Side-chain replacements in a minibinder for a GNAT family N-acetyltransferase

The target was a GNAT family N-acetyltransferase with the sequence: MTYALTHDHALRRFDLAQDGVPVAHALYEERGDRLAIYHTEVDRTLRGRGVGAELVSRVLDEVRSTGKSVIPACAYVRSFIADNPEYGDLVA

The 88-residue binder started as: SKLTPAELKELDEFLRELDEEKAAFGIDEVKERFGLTDEEKEALIRGIAGKVFRLLDNKPPGAPAEEVRRRIAEVLREALEELERRHQ

Structure prediction before any mutation:
């Protein structure tokens, strides 16, 4: 299985694909150098299989790589960061 | 510019209130309830978010949480009423 993240800057959207098939996405609003991630969605048939964690970890890794920070504006992202404190430095 | 710790705490409280109102609204079920396409659901969520972040930007510092939650609920209720009109 191969995951790939794509980032549509114009739509302010990240998409996660598994073997080329879209399986999850995240929506954000830009607030200066912060991304306010306000919605995450996982294909209903794949919930509970770690796809959401794969999405969020890849999104946060990209945020770090671009020198930006996040506002965890949805419960899933907030909980993920609480459970994975290595991302805590990204919260602005 | 940077948010102070107090500003970050207030923002976190606003966002938790938003999550509670989204859950009460049934946002995760909206696509099925109204037969929306994926595109229509995303447009709805983006429209709600735009109004909510505008509410956040216009909120006076220290606004009572009850008033903030009520205004968020108004945004969601208006969106629901529009959906009901379209999908009779």
């Amino acid at each position: 299985m191969t995951y790939a993240l794509t980032h549509d800057h114009a739509l302010r959207r990240f998409d996660l694909a598994q073997d080329g098939v879209p399986v999850a996405h995240a929506l954000y609003e830009e607030r200066g150098d912060r991304l306010a991630i306000y919605h995450t969605e996982v294909d209903r048939t794949l919930r509970g299989r770690g796809v959401g964690a794969e999405l969020v970890s890849r999104v946060l890794d990209e945020v770090r790589s671009t020198g930006k920070s996040v506002i965890p504006a949805c419960a899933y992202v907030r909980s993920f960061i609480a459970d994975n404190p290595e991302y805590g430095d990204l919260v602005a | 510019s940077k948010l102070t710790p107090a500003e970050l705490k207030e923002l976190d409280e606003f966002l938790r209130e938003l999550d509670e109102e989204k859950a009460a609204f049934g946002i995760d079920e909206v696509k099925e309830r109204f037969g929306l396409t994926d595109e229509e659901k995303e447009a709805l969520i983006r429209g709600i978010a735009g109004k909510v972040f505008r509410l956040l930007d216009n909120k006076p510092p220290g606004a009572p949480a009850e008033e903030v939650r009520r205004r968020i609920a108004e945004v969601l209720r208006e969106a629901l009423e529009e959906l009901e009109r379209r999908h009779q």

All structures and binding outcomes here are computed predictions, and none was tested by experiment.

The first mutant was D19Y + D57S. Binder D19, in helix 1, had lain against target A75 and formed a salt bridge with R78, while D57, in helix 3, had paired with target R31. The prediction was a far worse binder, and the starting sequence remained the working design. The mutant could not be placed reliably on the target. Removing the acidic partners of these arginines was a likely cause, though neither replacement could be blamed individually.

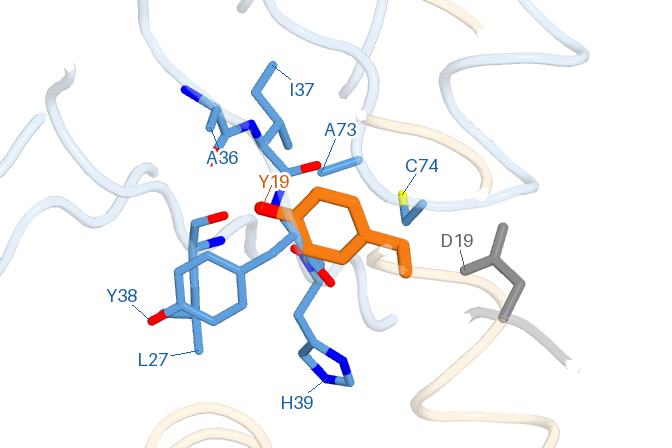
D19Y overlaid on the earlier pose near target Y38, H39, A73 and C74, with the old side chain gray, the new one orange and target residues blue. Throughout, dashed lines are the polar contacts of just the one model drawn; the text follows the consensus of the predictions, so the two can differ.

E42D shortened a helix 3 glutamate that had formed a salt bridge with target R13 and rested on L27. In predicted binding, the variant was about unchanged, and it was not adopted. The aspartate gave up the bridge, stayed against L27 and hydrogen-bonded to target H25. The new bond, or the retained negative charge, may have compensated.

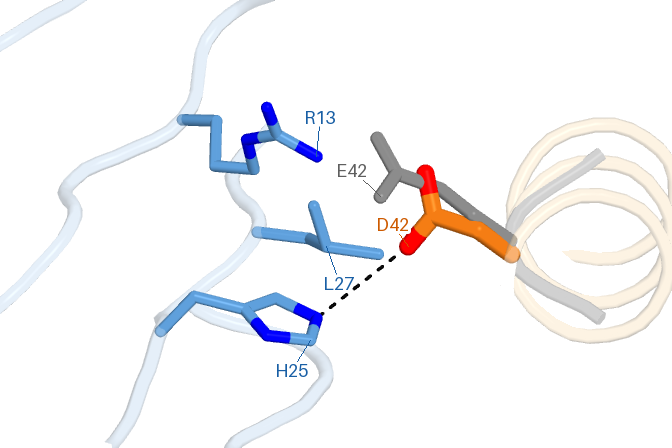
E42D with target R13, H25 and L27.

R46F replaced a helix 3 arginine that had hydrogen-bonded to the backbone of target L11 and leaned on L27. Taken on its own, it appeared to disfavor binding strongly in the model, which found no dependable arrangement for the complex. Phenylalanine cannot donate a side-chain hydrogen bond, and its rigid ring may have fitted poorly where a flexible chain had been.

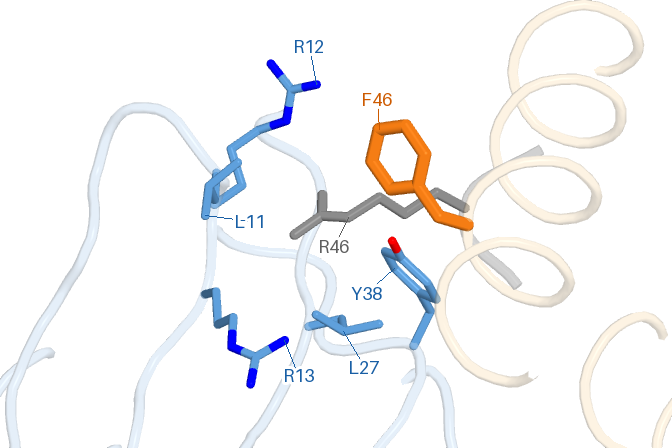
R46F with target L11, R12, R13, L27 and Y38.

A49W enlarged a helix 3 alanine that had sat against target Y38. With it, the binder was predicted to bind more tightly, and the mutant became the working design. Tryptophan also lay against Y38, and binder L15 gained contact with target R78. The broad indole ring probably covered more of the tyrosine than a methyl group could.

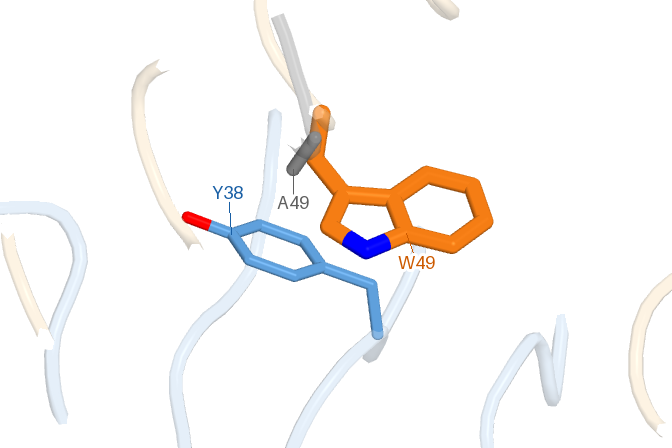
A49W with target Y38.

L3I altered a leucine in the binder's opening loop that had touched target A92. This mutant was expected to bind more weakly than the working design and was dropped. Isoleucine still touched A92, so the contacts did not explain the loss.

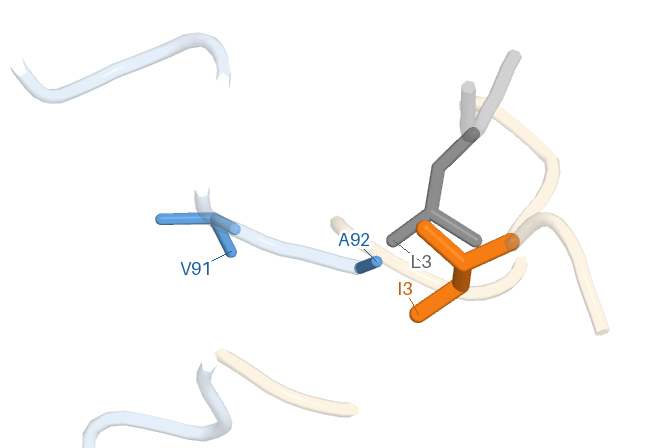
L3I with target V91 and A92.

K41D + F53H changed two helix 3 residues. Binder K41 had formed a salt bridge with target E41, and F53 had spread across target E29, R31, A36 and Y38. The modelled result was a much worse binder, with no trustworthy placement on the target. Aspartate could have repelled the target glutamate, and the smaller, more polar histidine could have covered the strand surface less well, but their effects could not be separated.

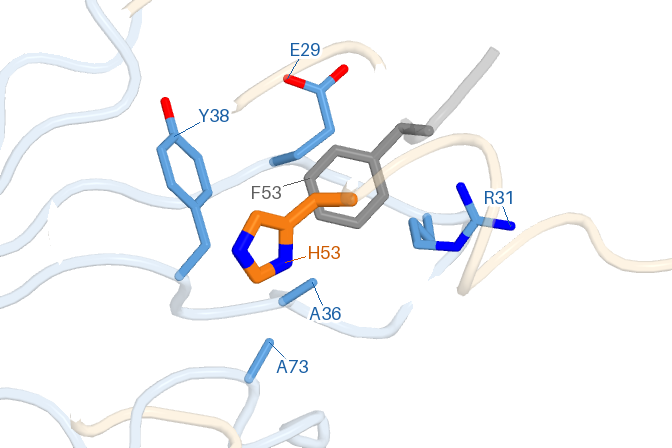
F53H overlaid on the earlier pose, with target E29, R31, A36, Y38 and A73.

In D12P + E42Y, the helix 1 aspartate had paired with target R78 in the working design, and E42 had contacted R13 and L27. Predicted binding was impaired, and the pair was discarded. Proline made no lasting target contact, while tyrosine lay against target H25, L27 and E41. Binder E39 took over the bridge to R13, but R46 lost its hydrogen bond to target L11 and its contact with L27. Either a proline-strained helix or the rearrangement around the tyrosine might have been responsible.

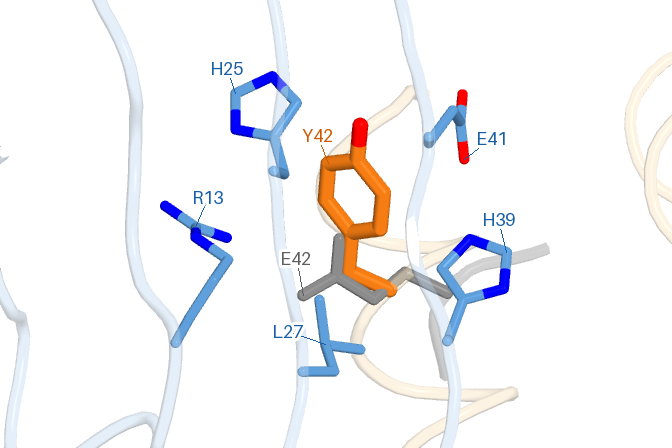
E42Y with target R13, H25, L27, H39 and E41.

E42A cut the same glutamate, the partner of target R13 and L27, back to a methyl group. Alone, it was computed to disfavor binding heavily. Alanine had no steady hold on the target, and binder R46 lost its L11 hydrogen bond and L27 contact, ending up near target R13. This suggested that an acid at position 42, whether glutamate or aspartate, offset the neighboring positive charges and helped keep R46 in place.

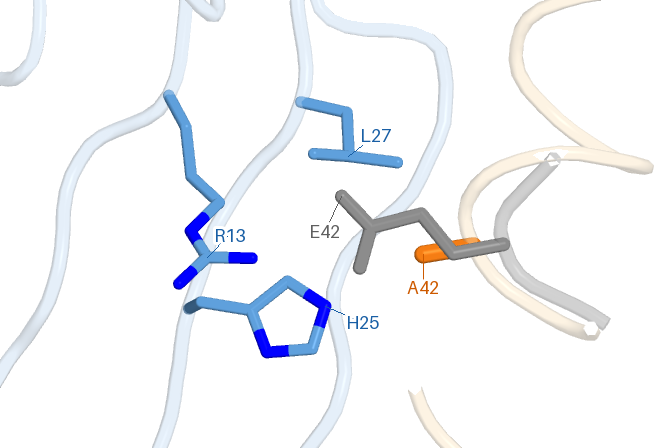
E42A with target R13, H25 and L27.

R16K + I45S replaced a helix 1 arginine that had sat near the like charge of target R78 and a helix 3 isoleucine that had covered target Y38 and H39. With these, the binder appeared in the model to hold the target less tightly. Lysine made no persistent contact, serine touched only Y38, and the binder shifted. R46 paired with target E29 and W49 reached E29 and A36, while helix 1 lost the D12 and L15 contacts with R78 and the D19 contact with A75. Less nonpolar bulk at position 45 may have allowed the shift, although I45S was never tested alone.

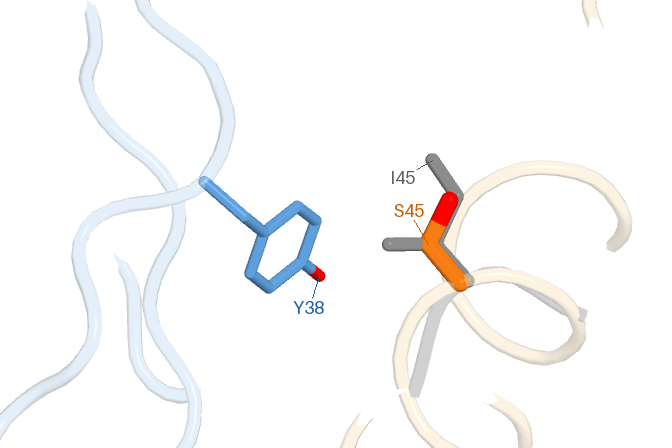
I45S with target Y38, the old binder overlaid on the new pose.

K41E reversed the charge of the binder lysine that had paired with target E41. The mutant was predicted to bind more weakly than the working design. Glutamate now faced glutamate, making repulsion the likely reason. Farther away, binder S1 and L11 gained contacts with target R34 and I71, while D12, L15 and D19 lost those with target R78, P72 and A75, respectively.

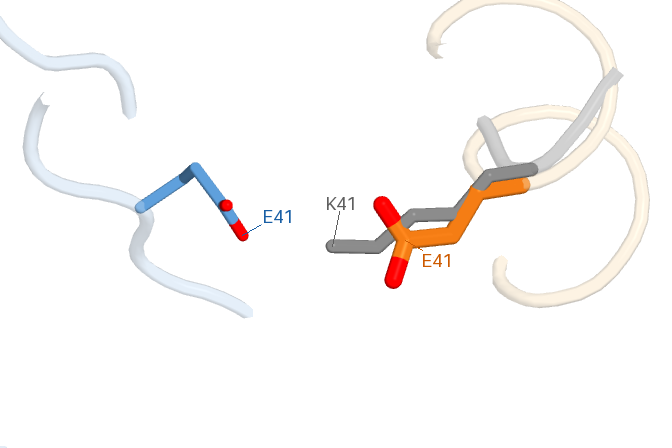
Binder replacement K41E with target E41.

K22L + K41F removed the same lysine along with one in helix 1 that had hydrogen-bonded to the backbone of target Y38 and A73. The calculation showed essentially no change in binding, and the working design stayed as it was. Leucine had no stable target contact, phenylalanine settled against target H39, and the distant contacts changed as they had with K41E. The ring may have made up for the lost polar interactions. The comparison also suggested that a like charge at position 41 mattered more than a missing salt bridge.

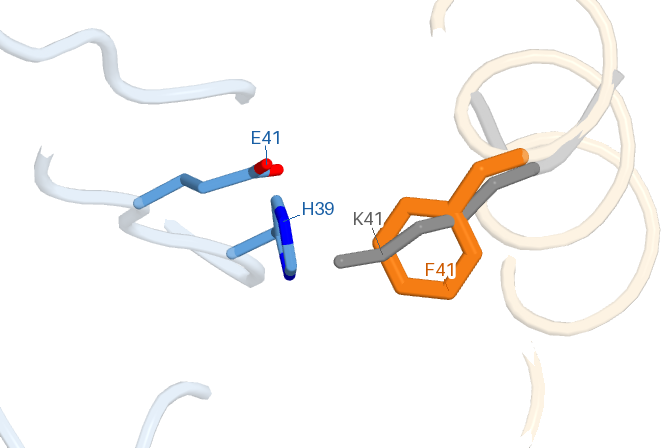
K41F with target H39 and E41.

L8R + A63L changed a helix 1 leucine that had only grazed target V91 and a loop alanine with no regular target contact. Predicted binding was improved, and this mutant became the working design, retaining W49. Arginine packed against V91, L63 made no lasting contact, and the bridge from binder D12 to target R78 disappeared. The long arginine chain may have reached V91 better, but an indirect effect of L63 could not be excluded.

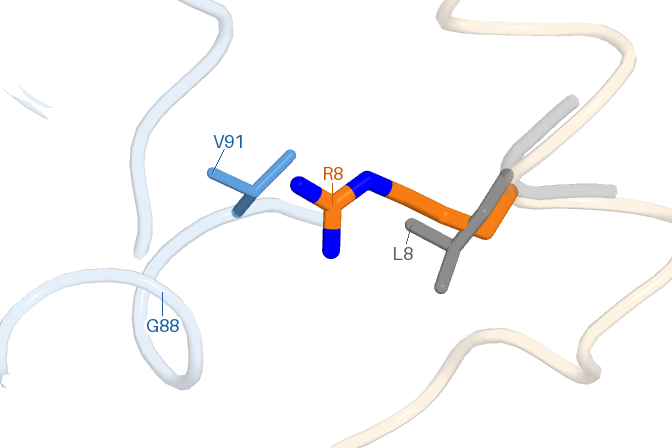
L8R with target G88 and V91.

A6E + K41Y replaced a helix 1 alanine that had no steady target contact and the lysine paired with target E41. Together, they appeared to disfavor binding in the prediction and were not kept. E6 likewise stayed off the target, tyrosine lay against H39, and binder K31 picked up the bridge to E41. Binder K22 lost its hydrogen bonds to the target backbone, but K22L + K41F had tolerated that loss, so the cause remained unclear.

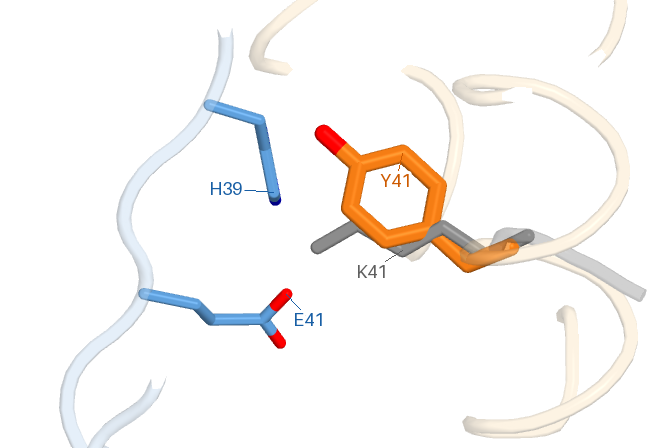
K41Y with target H39 and E41.

L18F enlarged a helix 1 leucine that had just brushed target A73. With it, the binder was expected to bind far less tightly. Phenylalanine found no consistent target contact, binder R8 left V91, and L15 left target P72 and R78. The bulkier ring probably disturbed how helix 1 sat on the target.

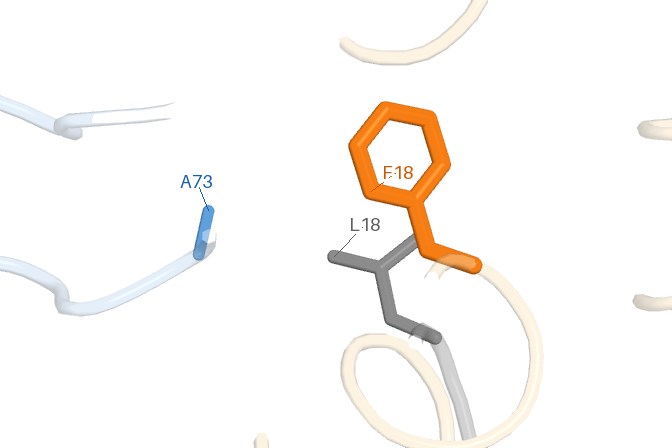
L18F with target A73.

L15E + F53Y replaced the helix 1 leucine lying against target P72, A73 and R78 and the phenylalanine covering E29, R31, A36 and Y38. This mutant was predicted to bind much more weakly than the working design. Tyrosine kept the phenylalanine's contacts, whereas glutamate traded the leucine's packing for a salt bridge with R78. Binder R8 left V91, and R46 moved its packing from target L27 to L11. Lost nonpolar contact at position 15 seemed the likelier cause, though the added hydroxyl could have contributed.

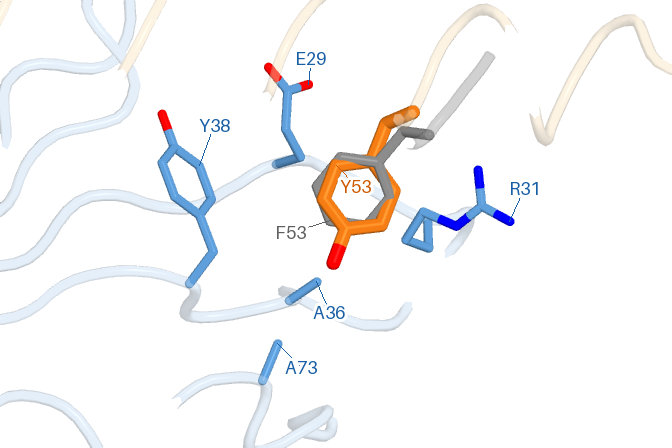
F53Y with target E29, R31, A36, Y38 and A73.

E42T put a short, neutral side chain in place of the glutamate that had contacted target R13 and L27. The model gave a worse binder. Threonine still touched L27, but binder R46 came close to target R13, and F53 lost contact with target Y38. As with alanine, the missing negative charge probably left the arginines repelling each other, and the retained L27 contact may explain the milder loss.

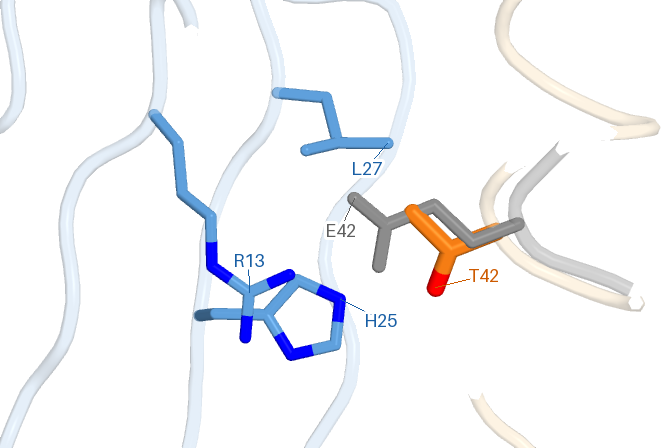
E42T with target R13, H25 and L27.

The best design overall carried L8R + A49W + A63L. It had a confidently modelled interface and was predicted to bind far better than the starting design.

Its sequence was: SKLTPAERKELDEFLRELDEEKAAFGIDEVKERFGLTDEEKEALIRGIWGKVFRLLDNKPPGLPAEEVRRRIAEVLREALEELERRHQ

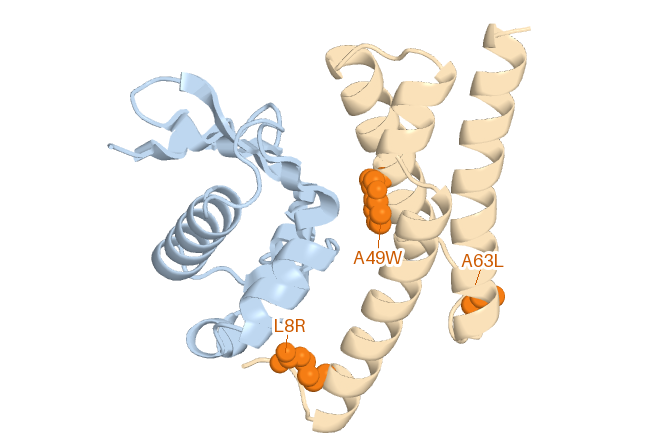
The whole complex, with the target pale blue, the binder pale orange and side chains differing from the start as orange spheres.

Along binder helix 3, the predictions favored nonpolar cover for the target's strands around Y38, supplied by I45, W49 and F53. The tryptophan was the only improvement traced to a single replacement. Around this core, they favored an acid at position 42 near target R13 and an arginine at 46 reaching the backbone of target L11. Lysine suited position 41, opposite target E41, although phenylalanine was tolerated alongside K22L.

On the other side, the favored design had L3 against target A92, R8 against V91, L15 against P72, A73 and R78, and a leucine at 18. It also kept D19 and D57 paired with target R78 and R31, though these acids were only tested together.

The predictions argued against an acid at binder position 41, a small neutral residue at 42, phenylalanine at 18 or 46, and isoleucine at 3. Less directly, they discouraged trading the nonpolar side chains at 15, 45 and 53 for polar ones.